Designing a minibinder for an XRE family regulator from Microlunatus

A phenylalanine on one of the target's helices sits in the middle of the binding site, between a strand and a patch of small and aliphatic side chains. The target is an XRE family transcriptional regulator from Microlunatus, possibly just one domain of it, and the binder is an 82-residue miniprotein. All structures and changes in binding here are computed, not measured.

Target sequence: MVLVLIPNFAERAQVAIDFSGLNGPQLRTAMAAAGCELSKNHCYKLIRGEILDPRFSTVAAVIVATGVPSSWFFDPDIGGAATPTSLARYIQREEASTGLAHPHGARSQREHGNDEAG

Starting binder: QEFELEITKEEIIEFFKSIMKDFNSDEYDKTIKKISSIGDDDIEEIMELMLEAMKNIDPDLYEEYKDLLEAFIEENRRLKQQ

Predicted complex (target, then binder):
């Protein structure tokens, strides 16, 4: 048995879901593909931040389905201040640090805000 | 407040089976058998075996889950240091 600490899971999950833009049915589908089949009611509880004690599969699937950096989800340094701003800053730091874009950017080789095509 | 997530070997195996359910390979079967033989207290080794199997079977899936499983491993290590 292994313990993992998840600071303010409900709040982090809610922020991650909002970042993803997924609605209830889309989230449920994406999480099922990521190994977590939730009932419709349980999925809406997750969206509303009402799941305080998730199972491992729920934690794993919400991170994968929303596409947020896993390291942000576990970072104790943001404490209980899991906000959309903190997530956005974290994504920017991760991209600068690794030199890799998000899956969308890496696939297309496009850089945000520098395309000039626009 | 912090939430302490307890992760069992059975939960990890069920998770791996769920995300790999569309695969039918000898490496998948070998991985399940290998994980089943590992003690319940070595989740880090189990997750590493899953990562290696995913990398060999479906590299795109590996890239989706790599950061996640590594984060779980790192967080577990951090807690052991406390």
């Amino acid at each position: 048995m292994v313990l993992v600490l998840i600071p303010n899971f409900a709040e982090r999950a809610q922020v991650a879901i909002d970042f993803s833009g997924l609605n209830g049915p889309q989230l449920r589908t994406a999480m099922a593909a990521a190994g977590c089949e939730l009932s419709k009611n349980h999925c809406y509880k997750l969206i509303r931040g009402e799941i305080l004690d998730p199972r491992f599969s729920t934690v794993a699937a919400v991170i994968v389905a929303t596409g947020v950096p896993s390291s942000w989800f576990f970072d104790p340094d943001i404490g209980g201040a899991a906000t959309p701003t903190s997530l956005a800053r974290y994504i920017q730091r991760e991209e600068a640090s690794t030199g890799l874009a998000h899956p969308h950017g890496a696939r297309s080789q496009r850089e945000h805000g520098n395309d000039e095509a626009g | 407040q912090e939430f302490e997530l307890e992760i069992t070997k059975e939960e990890i195996i069920e998770f791996f089976k769920s995300i790999m359910k569309d695969f039918n390979s000898d490496e998948y079967d070998k991985t399940i058998k290998k994980i089943s033989s590992i003690g319940d207290d070595d989740i880090e080794e189990i997750m590493e075996l899953m990562l290696e199997a995913m990398k060999n079977i479906d590299p795109d899936l590996y890239e989706e889950y790599k950061d996640l499983l590594e984060a779980f491993i790192e967080e577990n290590r951090r807690l052991k240091q406390q």

That phenylalanine is the target's F56. In the starting model, the binder's first strand pairs with the target's strand through backbone hydrogen bonds, while binder helices 1, 3 and 4 gather around F56. Each trial makes one or more swaps in the baseline, the best design so far, and is compared with it. Swaps always refer to binder residues.

1. What does I19V do in helix 1? It is predicted to leave the stability of the complex about the same. I19 only grazes the target's A34 and G35, and the shorter valine still brushes A34. So light a contact probably leaves little to lose. The starting design remains the baseline.

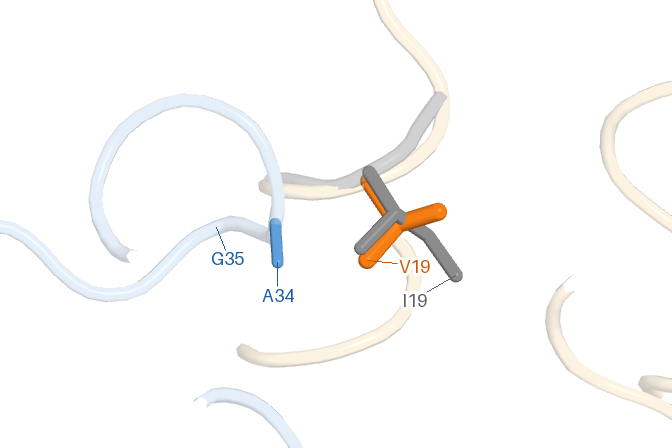
I19V beside the target's A34 and G35, with the old side chain in gray, the new one in orange and target residues in blue. Only one of the repeated predictions is pictured each time, with dashes for its possible hydrogen bonds; some don't hold up in repeat predictions, and the text doesn't count them.

2. How does S18N, next door, fare? No real change in stability is predicted. Serine hardly reaches the target's G35, whereas asparagine rests against it and hydrogen-bonds to its backbone. Elsewhere, the binder's N76 loses a hydrogen bond to the target's strand, which may offset the gain. The swap is dropped.

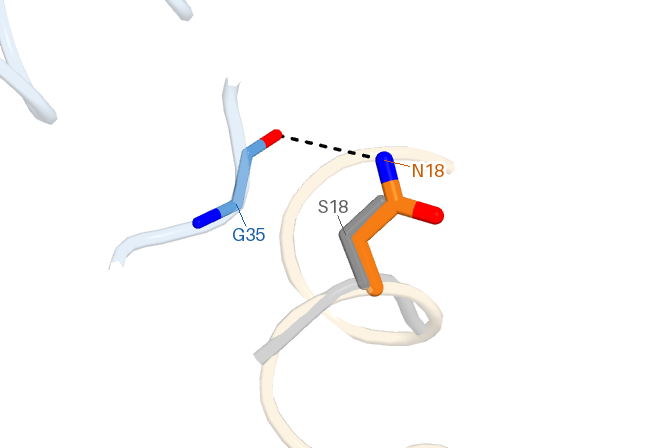
S18N and the target's G35.

3. What happens with F15W, also in helix 1? This swap is predicted to stabilize the complex. Phenylalanine lies against the target's F56 and A60. Tryptophan keeps those contacts, extends to G35 and S57, and hydrogen-bonds to the backbone of A34. Its larger ring and NH group seem to suit a spot where nonpolar surface meets an available backbone carbonyl. F15W enters the baseline.

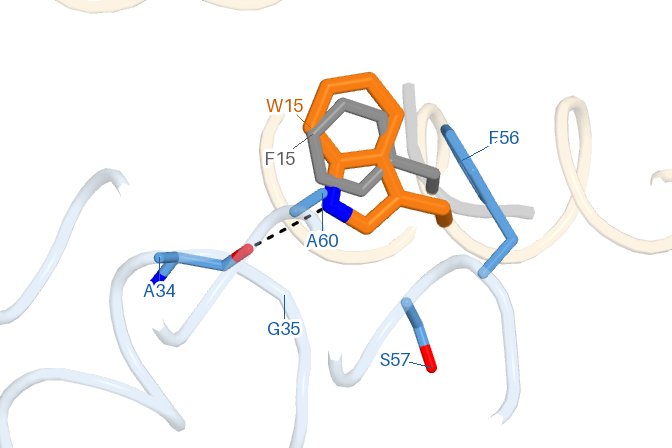
F15W with the target's A34, G35, F56, S57 and A60.

4. What comes of E4L+S18T+Y65F? Predicted stability holds roughly level. On the binder's strand, leucine settles against the target's L3 and L5, which glutamate only skimmed. Threonine meets the target's G35, and in helix 4 phenylalanine adds the target's A34 to the tyrosine's contact with V64. The binder's N76 again loses its hydrogen bond. The extra nonpolar contact brings no net benefit, and the baseline stands.

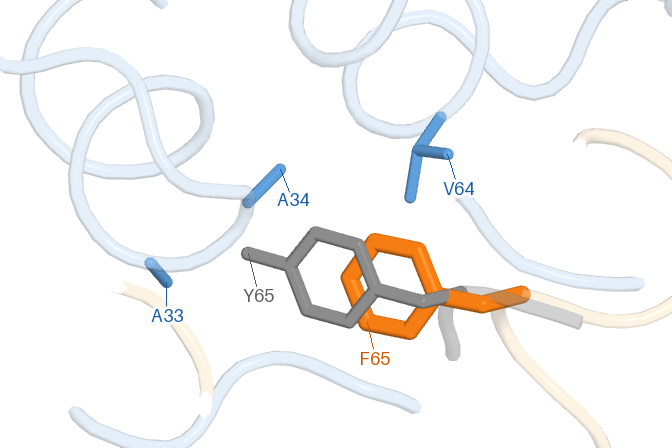
Y65F near the target's A33, A34 and V64.

5. Does F3D+E11L+I43A alter the picture? The complex is predicted to be about as stable as before, although the binder sits differently. F3 lies against the target's I6, D53 and P54. Aspartate gives up those contacts, and its backbone pairs with the target's N8 instead of I6. The binder's L5 likewise changes partner from the target's V4 to I6, so the strand pairing slides along. In helix 3, alanine meets the target's L3 where isoleucine met V2, while position 11 stays marginal. The new arrangement may make up for the lost ring, but it is not kept.

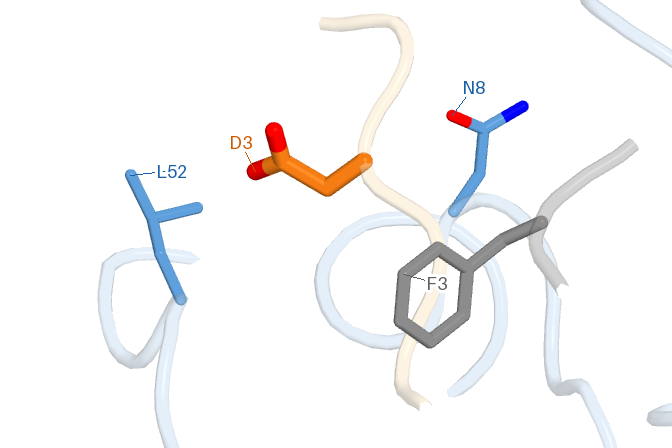
F3D near the target's N8 and L52, with the old binder laid onto the new pose.

6. What about L79E, near the end of helix 4? The prediction shows no clear shift in stability. Leucine touches the target's V4 and L5, and glutamate keeps only L5. A charge is probably tolerated because it can face water at this edge of the interface. The baseline keeps leucine.

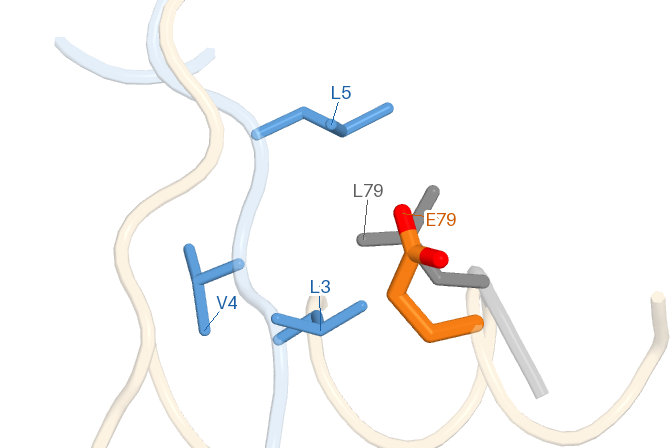
L79E beside the target's L3, V4 and L5.

7. What follows from D40E+E75D? The pair is predicted neither to stabilize nor to destabilize the complex. D40, in a loop, just brushes the target's M1 and V2, and glutamate there finds no lasting partner. In helix 4, the shorter aspartate stays against the target's V4 and trades contact with F74 for a hydrogen bond to the backbone of the target's L5. The exchange may simply be even, and neither swap is retained.

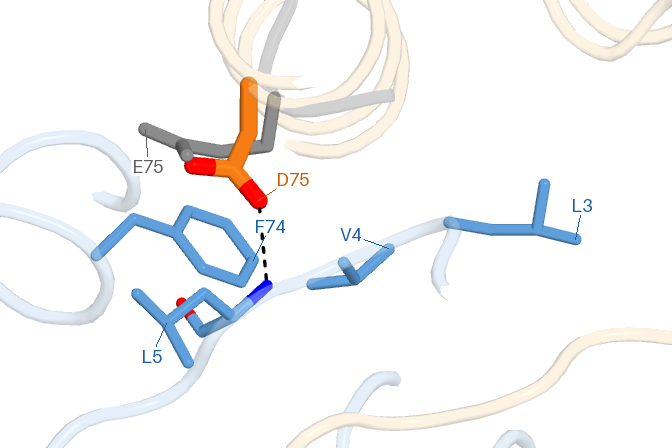
E75D with the target's L3, V4, L5 and F74.

8. How does E2N+D67E+E75Q compare? Stability is predicted to stay much the same. Asparagine adds the target's P7 to an existing contact with L5, and glutamine touches the target's V4 and F74 just as glutamate did. D67 hydrogen-bonds to the target's S70, but the longer glutamate merely leans on P69 and S70 and brings its negative charge near the target's E94. Small gains and losses may cancel, and the baseline is unchanged.

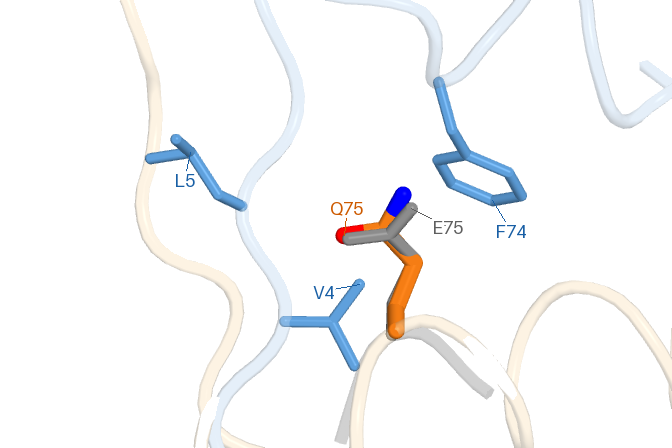
E75Q with the target's V4, L5 and F74.

9. What does E64V+L68F+R78L do to helix 4? Together these swaps are predicted to destabilize the complex. L68 sits against the target's A60, I63 and V64. Phenylalanine leaves V64 and reaches toward the target's F56 and F74, while the binder's W15 loses its hydrogen bond to the target's A34. The new valine touches the target's V64, and leucine at 78 has no regular partner. The ring may crowd the core, though no swap is tested alone. All are discarded.

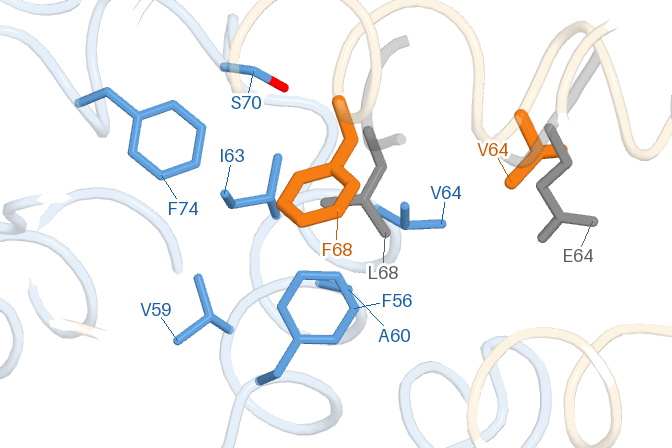
L68F and E64V with the target's F56, A60, I63, V64 and F74.

10. What is the effect of E2N+F3Y+E4M on the binder's strand? This set is predicted to stabilize the complex. Asparagine reaches the target's P7 as well as L5. Tyrosine preserves the backbone pairing with the target's I6 and the contacts with I6, D53 and P54. Methionine lies across the target's L3 and L5, which glutamate hardly met. Replacing charged side chains along a largely nonpolar strand plausibly helps, but similar contacts brought no net gain in trials 4 and 8, so no single swap earns the credit. All three join the baseline.

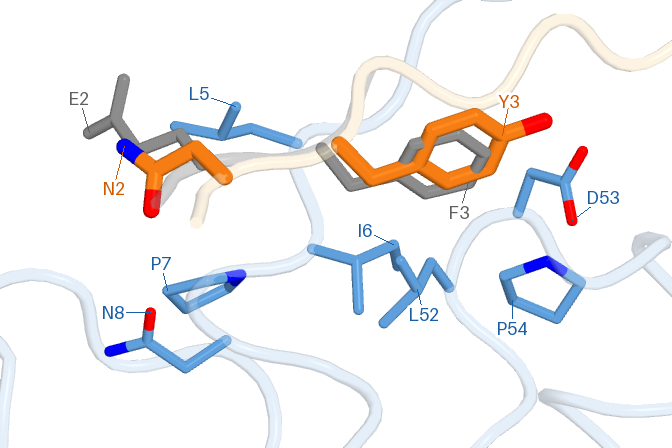
F3Y and E2N near the target's L5, I6, P7, D53 and P54.

11. Where does Q1S+N56K+E64K lead? A more stable complex is predicted. Serine makes the same backbone hydrogen bonds to the target's N8 as glutamine. Binder position 56, in helix 3, stays clear of the target, and lysine at 64 touches the target's V64 as glutamate did. The contacts do not explain the gain. All three swaps are carried forward.

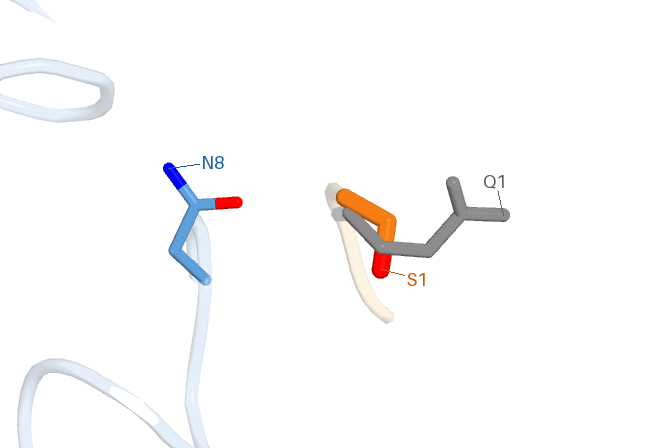
Q1S and the target's N8.

12. What happens with I12T+F72Y? The pair is predicted to destabilize the complex severely. Position 12, in helix 1, only skims the target's F56 with either side chain. F72, in helix 4, nestles among the target's V4, F56, A60 and F74, and tyrosine loses A60. Burying a hydroxyl in this nonpolar pocket is a likely cost, though threonine could also weaken the binder's own core. Both swaps are set aside.

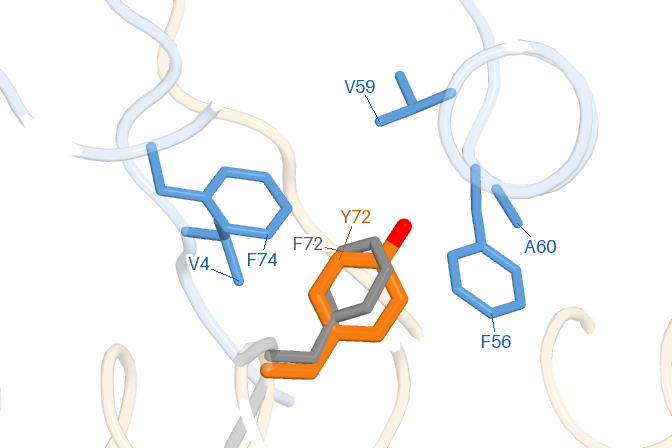
F72Y among the target's V4, F56, V59, A60 and F74.

13. How does M4W+A71L+F72E fare? A large loss of stability is predicted. Tryptophan adds the target's V4 to methionine's contacts, and leucine touches the target's S70 and F74 as alanine did. Glutamate at 72, however, keeps only the target's V4. The binder's M47 also lets go of the target's F56, and W15 loses its hydrogen bond. Exchanging a buried ring for a charge is the likeliest cause, though it is not isolated. The baseline stays.

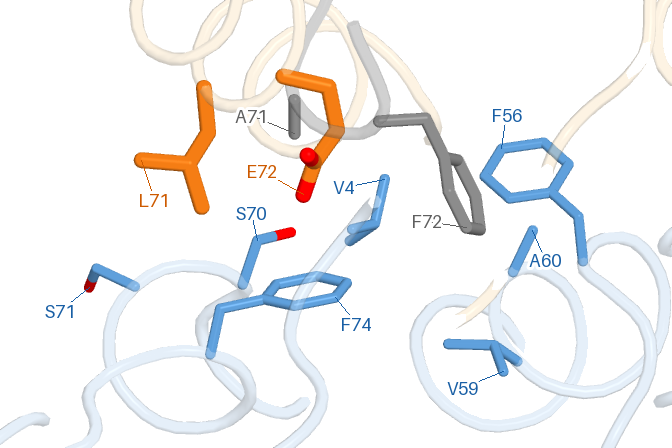
F72E and A71L with the target's V4, F56, A60, S70 and F74.

14. What does K66R+A71G bring to helix 4? These swaps are predicted to stabilize the complex. Neither lysine nor arginine at 66 engages the target, and glycine has less contact with the target's S70 and F74 than alanine. Elsewhere, the binder's D67 gains a backbone hydrogen bond to the target's S70, and I12 settles against the target's F56. Losing the methyl group may let the helix sit closer, although arginine's share is unknown. Both swaps enter the baseline.

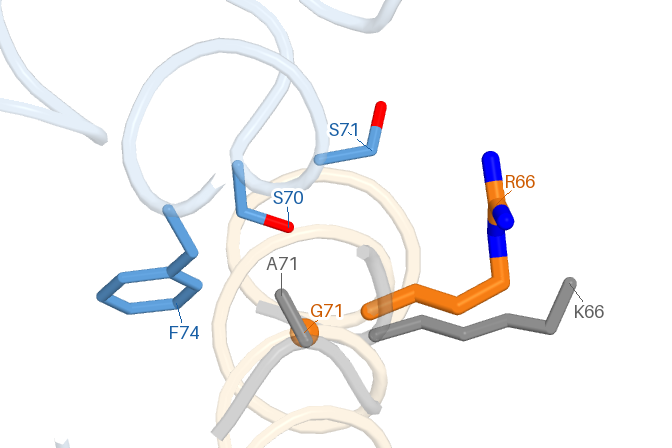
A71G and K66R, with the target's S70, S71 and F74.

15. What results from Y3W+F72S? The complex is predicted to be strongly destabilized, and the binder can no longer be placed reliably. In the baseline, Y3 rests on the target's D53 and P54 and hydrogen-bonds to the P54 backbone, while F72 meets the target's V4, F56 and F74. The new contacts cannot be read. Serine would leave the nonpolar pocket largely empty, but tryptophan may contribute too. Neither is kept.

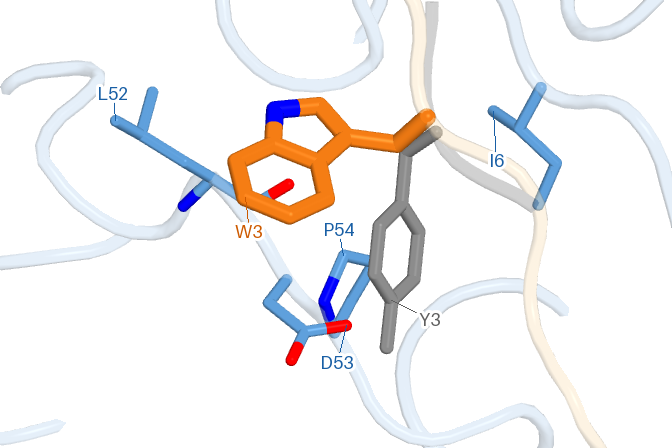
Y3W near the target's I6, L52, D53 and P54.

16. What does L68R do by itself? It is predicted to destabilize the complex sharply. Arginine still touches the target's I63 and V64 but loses A60, and the neighboring binder residue D67 loses hydrogen bonds to the target's S70. A long, charged side chain probably fits this nonpolar patch poorly and disturbs the bonds beside it. Leucine stays.

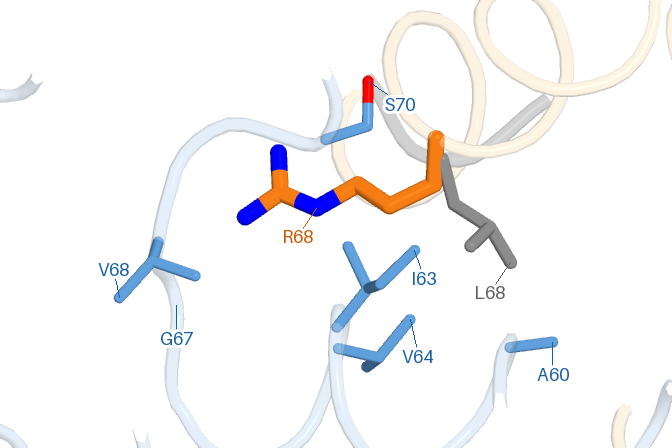
L68R with the target's A60, I63, V64 and S70.

17. And what of T8R+L68A? Little difference in stability is predicted. Position 8, in a loop, makes no lasting contact as either residue. Alanine retains only the target's I63, while the binder's F72 picks up the target's V59 and Y65 reaches the target's A34. These neighbors may compensate. Taken with trials 9 and 16, this suggests that position 68 tolerates shrinking better than added bulk or charge. The baseline does not change.

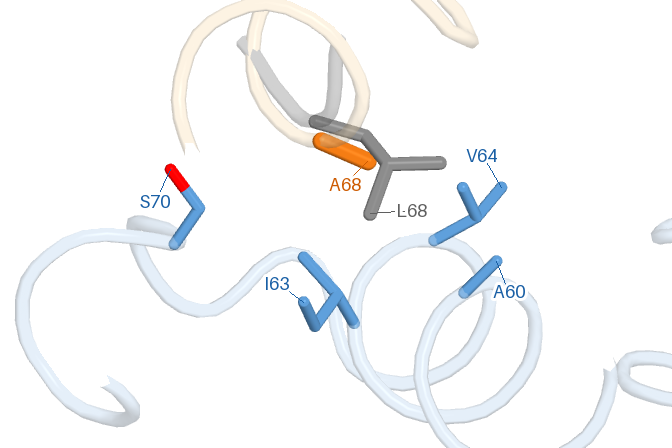
L68A with the target's A60, I63, V64 and S70.

The best design overall is the baseline from trial 14, carrying Q1S+E2N+F3Y+E4M+F15W+N56K+E64K+K66R+A71G. It is predicted to form a far more stable complex than the starting design, and its interface is modelled with confidence.

Final binder: SNYMLEITKEEIIEWFKSIMKDFNSDEYDKTIKKISSIGDDDIEEIMELMLEAMKKIDPDLYEKYRDLLEGFIEENRRLKQQ

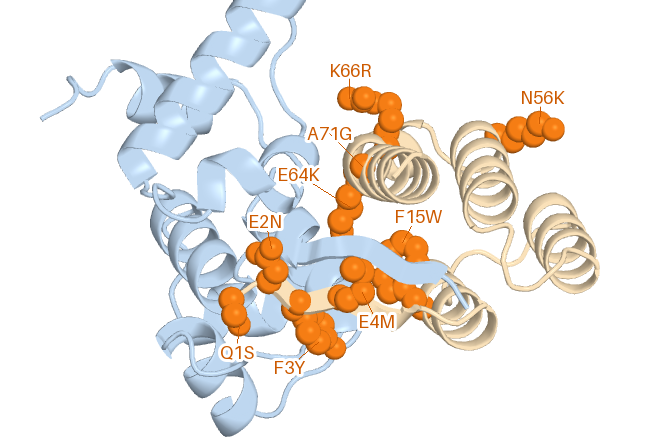
The whole final complex, with the target in pale blue, the binder in pale orange and side chains that differ from the start as orange spheres.

The predictions favor a binder that pairs with the target's strand and surrounds the target's F56 with nonpolar side chains. Binder positions 3, 5 and 7 make the backbone pairing, with L5 and I7 also reaching F56. Uncharged residues at 2 and 4 and tyrosine at 3 are favored as a group. Tryptophan at 15 is the only gain traced to a single swap, covering the target's F56 and A60 while hydrogen-bonding to the A34 backbone.

On helix 4, the predictions favor phenylalanine at 72, against the target's V4, F56 and F74, and a nonpolar side chain no larger than leucine at 68. Aspartate at 67 supplies hydrogen bonds to the target's S70, and glycine at 71 does well alongside K66R. Binder positions 18, 19, 75 and 79 accept the alternatives tried with little predicted effect. Avoid arginine at 68, and be wary of a ring there. Avoid polar or charged replacements at 72 as well: each came with other swaps, but every design carrying one is predicted to be much less stable.